Shaping a nanobody against a Lentimicrobiaceae ATPase

The target is an ATPase from a Lentimicrobiaceae bacterium. All structures and binding effects here are model predictions, and experiments might show otherwise.

Target sequence: MFKVAITGPESTGKSTLAEKLAHHYKTDFVPEYSRTYLENFEGRYTEDDVVEIAKGQHNLILEEERKLSAKTQQVTSLLIADTEIVVCKIWVEYVFKHSNTIIDEILKQQDFDLYLLCDIDLPWTYDPLRENPNIEERKELFEIYRNTLEQMKVPFEIVSGDNEVRVNNAIKVIEKYRHE

Starting nanobody: QVQLQESGGGLVQAGGSLRLSCAASERTSSFAEVGWFRQGPGKEREFAAAIQAFFGNPYYADSVKGRFTISRDNDKNTVYLQMNSLKPDDTAVYYCAAADPSSSGGSPTESDYDYWGQGTQVTVSS

This is the structural model for those sequences.
């Protein structure tokens, strides 16, 4: 099984890329749990809610891994995740100005073969759950994501372009790493 | 030293709209939450709306849901309150407030907020 995480700042087209890659590889993708958690959430979130989101996202990834492992056919054993625990690490540190031990421990259990870091080169798309229209803040967050992935010493590639160019570039990178 | 400055208050007729601004001396993403409280004549100050940093979910008091919209522009260190379908009962002094990181969850109260603006008067006439 080859495991790919799509990560990066909000409003960079992560979910669109995940959906199109899943279509190309004739598989499903693990959706972003924070959207489900917060969509009907009443009141404000706390640091503990970010911890619960990290646990939920991790559990969705594990469930999909078990589902794919139970299949006897191995033609396209590819797991695609729309985000993962790095988002939760950055979220807590950016907002609450300290690390969270539980999130960091969950992050150590992640074993993706490749991270695709979405570039900020797409037009901004309004998302009422993720109000981040500001280009300078998005550039700052992108650098935080890149530095975090570098410090983790995990394989990652920046995915640029729009629409089909981005999808085709992502496919090329996935196939490169799968054949190493 | 954190400073918050409200603007955009004034006189408006019932059914009208008004947009409040809150300029912060720091990036609004430096706070866990930024919000609006209001104090009507002879009333205690009450929560109206708030927005959280990073992956913010706007939160509203029941009395303003569907009529008020909170938003932020972090490049300008500013939080906005768009007030539509205004009623005479919306007449109040509107205060911008911000909370440091580590605030508790639940319904916002005055004690959850560490920094306060001076207030801006909104008057809604019949």
């Amino acid at each position: 099984m080859f495991k790919v995480a799509i990560t990066g700042p909000e409003s960079t087209g992560k979910s669109t890329l995940a959906e199109k890659l899943a279509h190309h590889y004739k598989t499903d993708f693990v959706p972003e749990y924070s959207r489900t958690y917060l969509e009907n959430f009443e009141g404000r979130y706390t640091e503990d809610d970010v911890v619960e989101i990290a646990k939920g996202q991790h559990n969705l990834i594990l469930e999909e891994e078990r589902k794919l492992s139970a299949k006897t056919q191995q033609v396209t054993s590819l797991l695609i995740a729309d985000t993962e625990i790095v988002v939760c690490k950055i979220w807590v540190e950016y907002v609450f100005k300290h690390s969270n031990t539980i999130i960091d421990e969950i992050l150590k259990q992640q074993d993706f073969d490749l991270y695709l870091l979405c570039d900020i080169d797409l037009p901004w798309t309004y998302d009422p759950l993720r109000e981040n229209p500001n280009i300078e803040e998005r550039k700052e967050l992108f650098e935080i994501y890149r530095n975090t992935l570098e410090q983790m010493k995990v394989p990652f590639e920046i995915v640029s372009g729009d629409n089909e160019v981005r999808v085709n570039n992502a496919i090329k990178v996935i196939e490169k790493y799968r054949h190493e | 030293q954190v400073q918050l400055q409200e603007s955009g208050g004034g006189l408006v007729q019932a059914g009208g709209s008004l947009r409040l601004s809150c300029a912060a001396s720091e990036r609004t993403s430096s706070f866990a939450e930024v919000g609006w409280f209001r104090q009507g004549p002879g009333k205690e100050r009450e929560f109206a709306a708030a927005i959280q940093a990073f992956f913010g979910n706007p939160y509203y008091a029941d009395s303003v849901k569907g009529r008020f919209t909170i938003s932020r522009d972090n490049d300008k260190n500013t939080v906005y309150l768009q007030m539509n379908s205004l009623k005479p009962d919306d007449t109040a002094v509107y205060y911008c407030a911000a909370a440091d990181p580590s605030s508790s969850g639940g319904s916002p109260t005055e004690s959850d907020y560490d920094y306060w603006g001076q207030g801006t008067q909104v008057t809604v006439s019949s």

Residues are numbered sequentially along each chain, not by an antibody scheme. The starting design sets CDR2 residues Phe54 and Phe55 against a largely hydrophobic target patch including Leu38, Ile90, Trp91 and Tyr94. Binder Glu33 (CDR1) and Asp112 (CDR3) form salt bridges with target Arg44, while the framework meets target Glu137. Each variant is built from the working design, the best so far, and compared with it.

1. Problem: Suppose S104Y is swapped into CDR3. Would that be an upgrade for binding? Solution: No, the prediction is more of a wash. Serine only grazes target Arg44 and Thr46, whereas tyrosine lies against Arg44 and Phe96. Binder contacts with target Tyr94 and Glu137 disappear elsewhere, perhaps cancelling the gain.

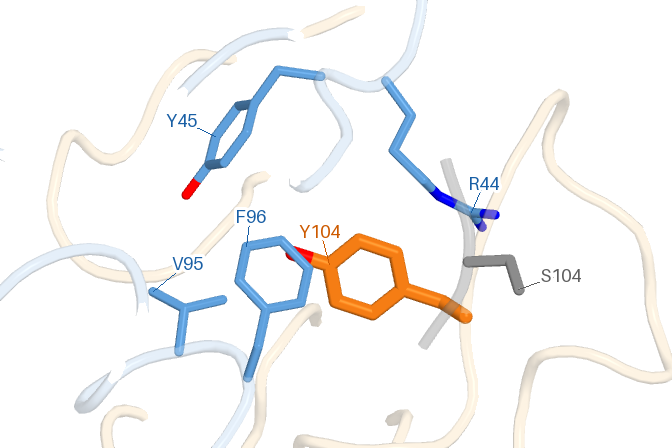
S104Y near target Arg44 and Phe96, with the old binder laid onto the new pose (old side chain gray, new orange, target residues blue). Dashes in these pictures mark polar contacts in a single prediction; the discussion ignores those that don't recur across predictions.

2. Problem: How would you characterise the impact of S102Y on the bound state? Solution: The modelled bound state is essentially unaltered. This CDR3 position trades a faint touch on target Phe96 for packing against Arg44, while contacts with target Ser34, Glu136 and Glu137 slip.

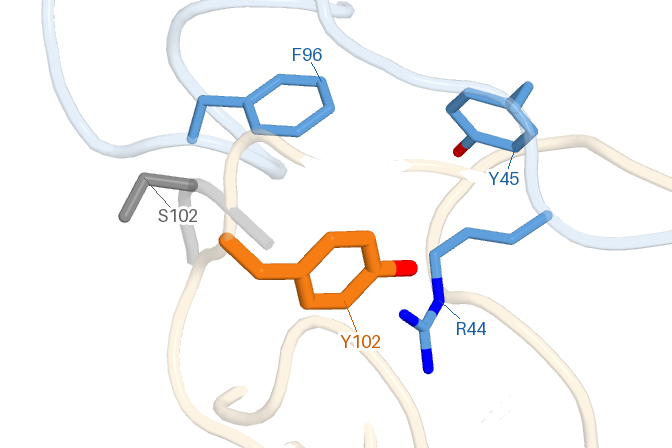
S102Y with target Arg44, Tyr45 and Phe96.

3. Problem: Is this binder improved by S29T+F55Y? Solution: It appears not; predicted binding hardly changes. Thr29 keeps target Tyr94 and adds Glu137. Tyr55 hydrogen-bonds to target Glu10 and Glu32, which phenylalanine cannot do, but leaves Leu38. The framework also loses contacts with target Glu136 and Glu137.

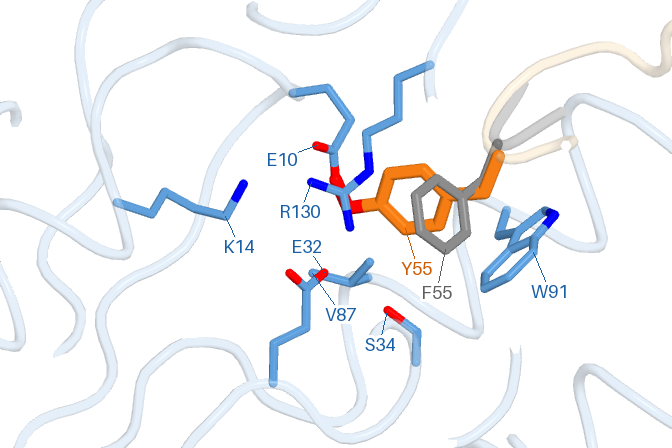
F55Y among target Glu10, Glu32, Val87 and Trp91.

4. Problem: What does P108Y do to the interaction with the target? Solution: It is predicted to loosen it. The CDR3 proline rests on target Arg44; tyrosine keeps that contact, hydrogen-bonds to its backbone and adds Gly43. These contacts do not explain the decline, though proline's stiffness may help shape the loop. The starting design stays.

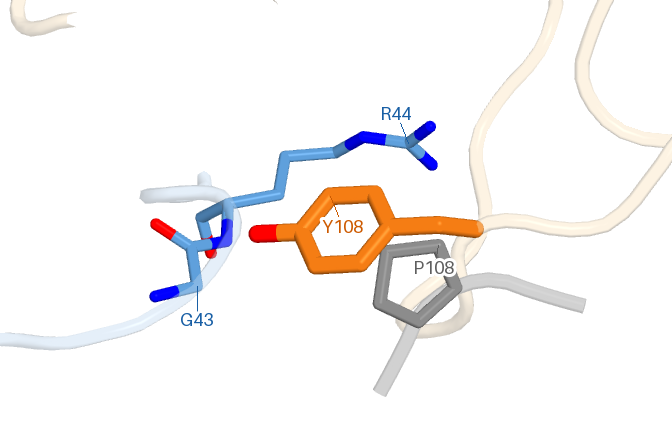
P108Y beside target Gly43 and Arg44.

5. Problem: Which binds more strongly, F55Y+G106P or the working design? Solution: The variant is predicted to be stronger and becomes the working design. Tyr55 retains phenylalanine's packing on target Ser34, Leu38 and Trp91 and adds hydrogen bonds to Glu32 and Ser34. In CDR3, Pro106 rests on target Thr46, where glycine only brushed Arg44. Neither mutation can be credited alone.

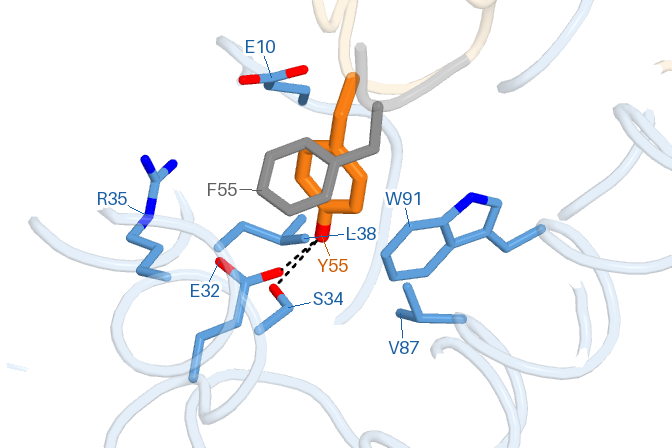
F55Y with target Glu32, Ser34, Leu38 and Trp91.

6. Problem: What is the call on Y55F+P101A+P106G: keep, cut or indifferent? Solution: Indifferent; computed binding is flat. Phe55 gives up the hydroxyl's hydrogen bonds, Gly106 leaves target Thr46, and Ala101 keeps Lys97 but loses Phe96. Binder Ser30 gains a hydrogen bond to target Tyr94. Both recent mutations are undone without evident cost, so their benefit may depend on context. Tyr55 and Pro106 remain in the working design.

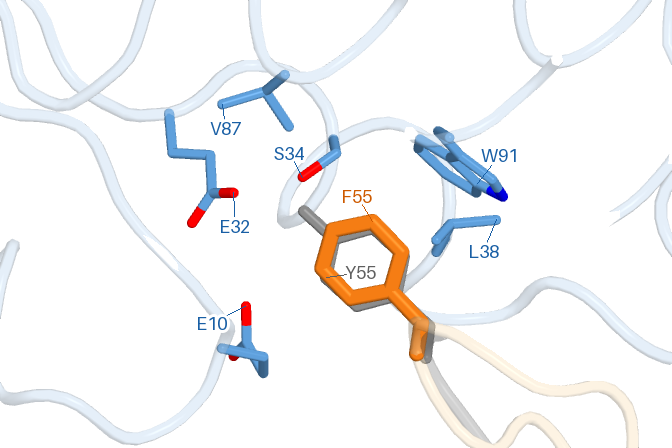
Y55F with target Glu10, Glu32, Ser34 and Trp91.

7. Problem: Would swapping in S104N be an upgrade? Solution: Yes, a predicted upgrade, and it is carried forward. Serine scarcely reaches target Thr46; asparagine hydrogen-bonds to the side chain and backbone of Glu47 and packs against Phe96. Since tyrosine also reached Phe96 without benefit, the amide's polar bonds probably matter. Binder Asn57 meanwhile loses its hold on target Gly43 and Tyr45.

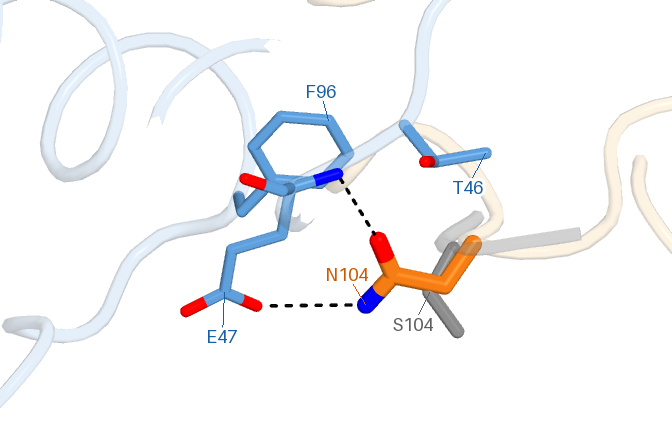
S104N beside target Thr46, Glu47 and Phe96.

8. Problem: How does N57H affect the bound state? Solution: The modelled bound state is stabilised, and His57 joins the working design. The CDR2 asparagine only skims target Leu38 and Phe41. Histidine packs against both and Tyr45, and hydrogen-bonds to the Gly43 backbone. A ring bearing polar nitrogens seems well suited to this mix of hydrophobic side chains and exposed backbone.

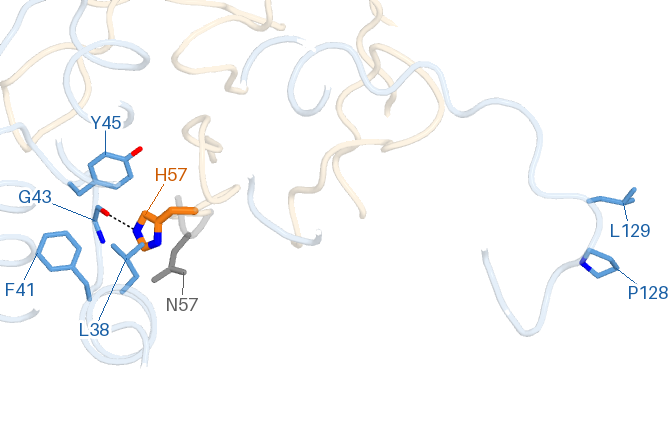
N57H among target Leu38, Phe41, Gly43 and Tyr45.

9. Problem: Does G105S improve this binder? Solution: It appears not; predicted binding stays level. This CDR3 position hydrogen-bonds to target Arg44 through its backbone, which serine does just as glycine did.

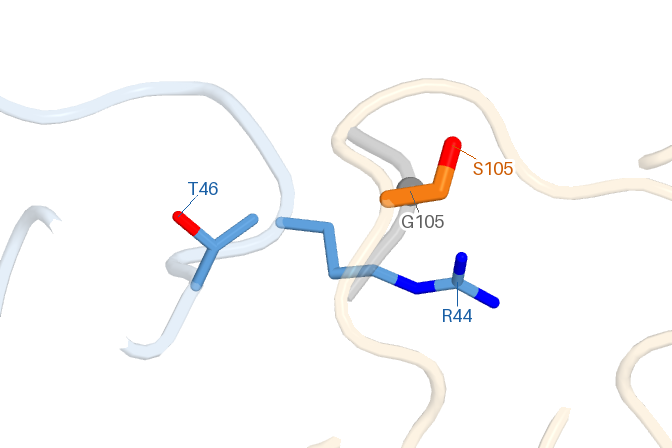
G105S near target Arg44 and Thr46.

10. Problem: What does S103G do to the interaction? Solution: Nothing notable; the computed interaction holds. Serine and glycine alike sit at the fringe of target Arg44 and Phe96. Binder Tyr113 loses a hydrogen bond to Arg44 without apparent cost.

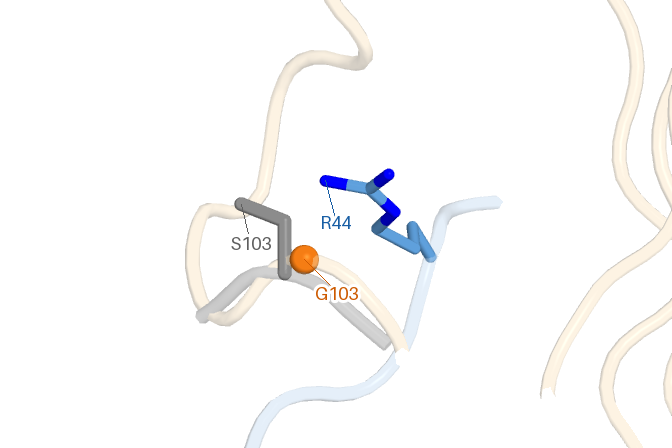
S103G near target Arg44.

11. Problem: How does E33Q+P101L rank against the working design? Solution: The working design is predicted to bind far more strongly. The variant cannot be placed reliably on the target, so its contacts are unknown. Glutamine removes the charge that paired with target Arg44, and leucine replaces a proline lying on Phe96 and Lys97. Position 101 accepted alanine earlier, making the lost charge the likelier cause, though leucine's bulk could contribute.

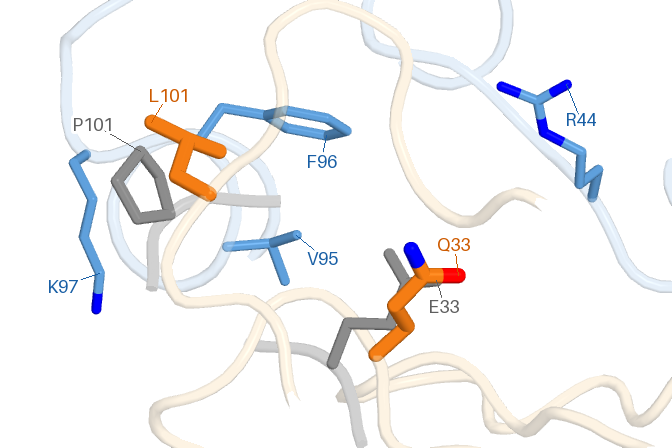
P101L and E33Q with target Arg44, Phe96 and Lys97.

12. Problem: Keep, cut or indifferent on P58T+P101K+G105S? Solution: Keep; predicted binding improves, and all three are carried forward. Lys101 packs on target Phe96 and Lys97 as proline did, and Ser105 preserves the backbone bond to Arg44. Thr58 brushes target Asn132, where proline had no lasting contact. Binder Ile51, Arg72 and Asp73 gain contacts with target Asn132 or Asn134, suggesting a shift in seating. G105S alone was neutral, and no single mutation can take the credit.

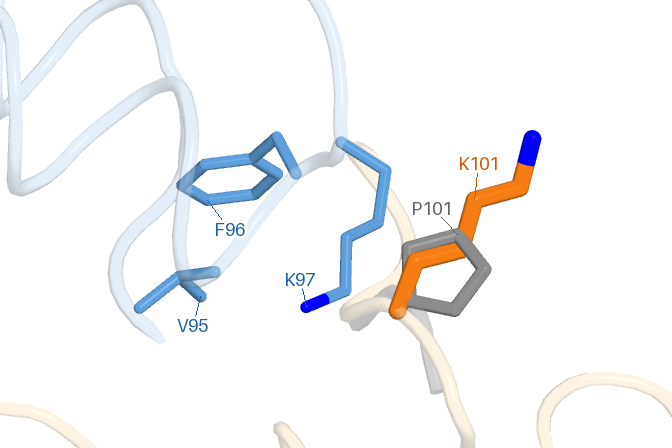
P101K beside target Val95, Phe96 and Lys97.

13. Problem: Would D100V+S102G be an upgrade? Solution: No, the prediction is roughly a draw. Valine, like aspartate, stays at the edge of target Lys97. Gly102 loses serine's packing on target Phe96 but keeps the backbone-to-backbone hydrogen bond with Val95, which needs no side chain.

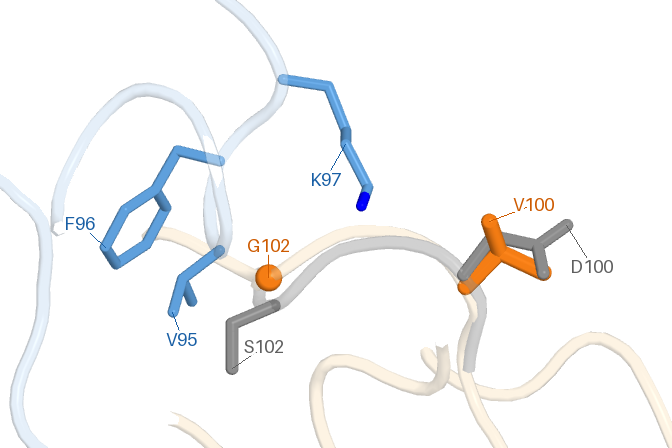
S102G and D100V near target Val95, Phe96 and Lys97.

14. Problem: How would you describe the bound state with Y59E+S102T+D112E? Solution: It is predicted to be greatly destabilised. Thr102 keeps serine's contacts. Glu112 retains the salt bridge to target Arg44 but loses the packing, and Glu59 gives up tyrosine's packing and hydrogen bond there. Binder Lys65 also loses its salt bridge to target Glu42. Weaker cradling of Arg44 and added negative charge near Glu42 are plausible causes, neither isolated.

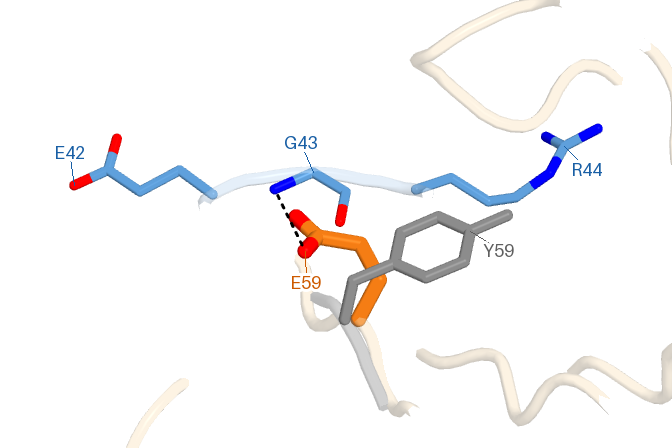
Y59E beside target Glu42, Gly43 and Arg44.

15. Problem: Is the binder improved by A32S+S105T? Solution: Apparently not; computed binding is about the same. Ser32 keeps alanine's packing on target Val95 and hydrogen-bonds to the backbone of Tyr94 and Val95. Thr105 adds a side-chain bond to target Arg44. These bonds may simply replace ones to water.

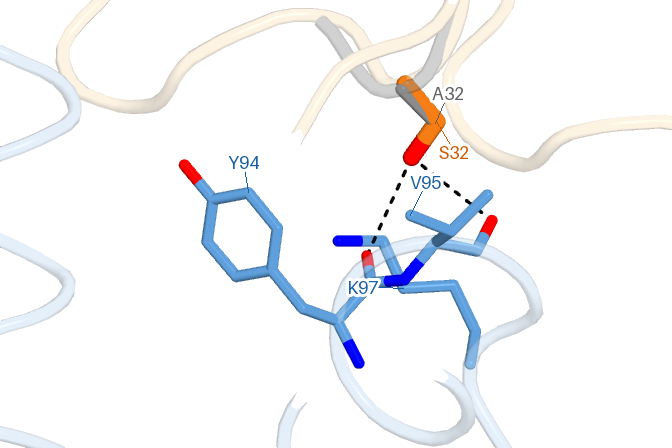
A32S near target Tyr94, Val95 and Lys97.

16. Problem: What does Y113T do to the interaction? Solution: Little; the modelled interaction holds. This CDR3 tyrosine only grazes target Arg44, and threonine makes no consistent contact, so the position seems peripheral.

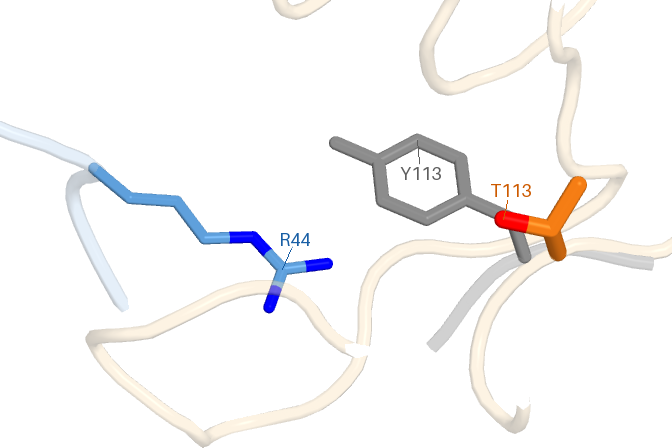
Y113T with target Arg44.

17. Problem: Which binds more strongly, S29T+Y55K+Y59P or the working design? Solution: Neither; they look equivalent in prediction. Thr29 packs on target Glu140, which serine only brushed. Lys55 forms salt bridges with target Glu10 and Glu32 while lying against Leu38 and Trp91, plausibly covering tyrosine's polar and hydrophobic roles. Pro59 loses the hydrogen bond to target Arg44 but, unlike glutamate, keeps the packing.

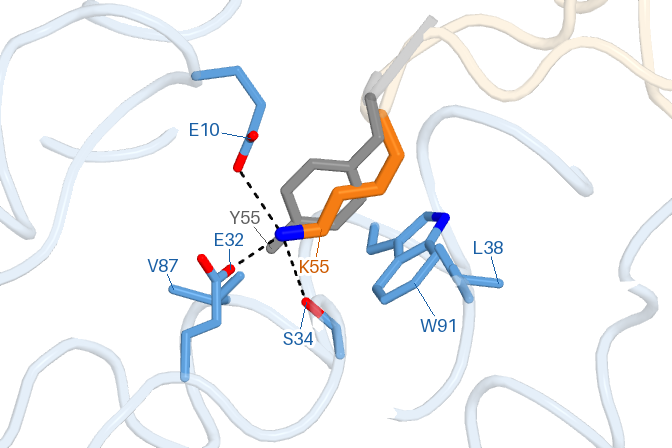
Y55K among target Glu10, Glu32, Leu38 and Trp91.

The best design overall is variant 12, carrying F55Y+N57H+P58T+P101K+S104N+G105S+G106P. It is predicted to bind far better than the start, with a confidently modelled interface.

Final nanobody: QVQLQESGGGLVQAGGSLRLSCAASERTSSFAEVGWFRQGPGKEREFAAAIQAFYGHTYYADSVKGRFTISRDNDKNTVYLQMNSLKPDDTAVYYCAAADKSSNSPSPTESDYDYWGQGTQVTVSS

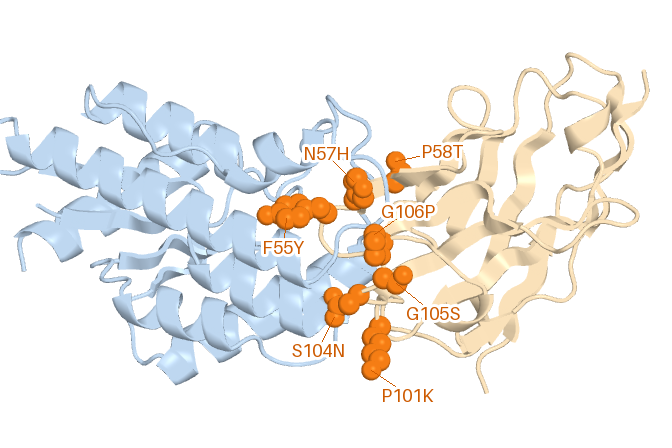
The whole final complex, with the target pale blue, the binder pale orange and side chains that differ from the start as orange spheres.

What does this target want? The predictions favor a CDR2 that covers its hydrophobic patch. Binder Phe54, never varied, sits among target Val87, Ile90, Trp91, Tyr94 and Leu141. Position 55 needs to pack on target Trp91, with tyrosine retained and phenylalanine or lysine tolerated in combinations. The clearest single gains are binder His57, against target Phe41 and Tyr45, and binder Asn104, bonding to target Glu47.

Around target Arg44, the predictions favor keeping binder Glu33 and Asp112 as charge partners, a side chain that packs at 59, and proline rather than tyrosine at 108. Avoid the combinations that neutralise Glu33 or put glutamate at 59, although neither change was tested alone. Expect little from extra bulk at binder position 102 or extra hydroxyls at 32 and 105, since more contacts do not reliably bring stronger predicted binding.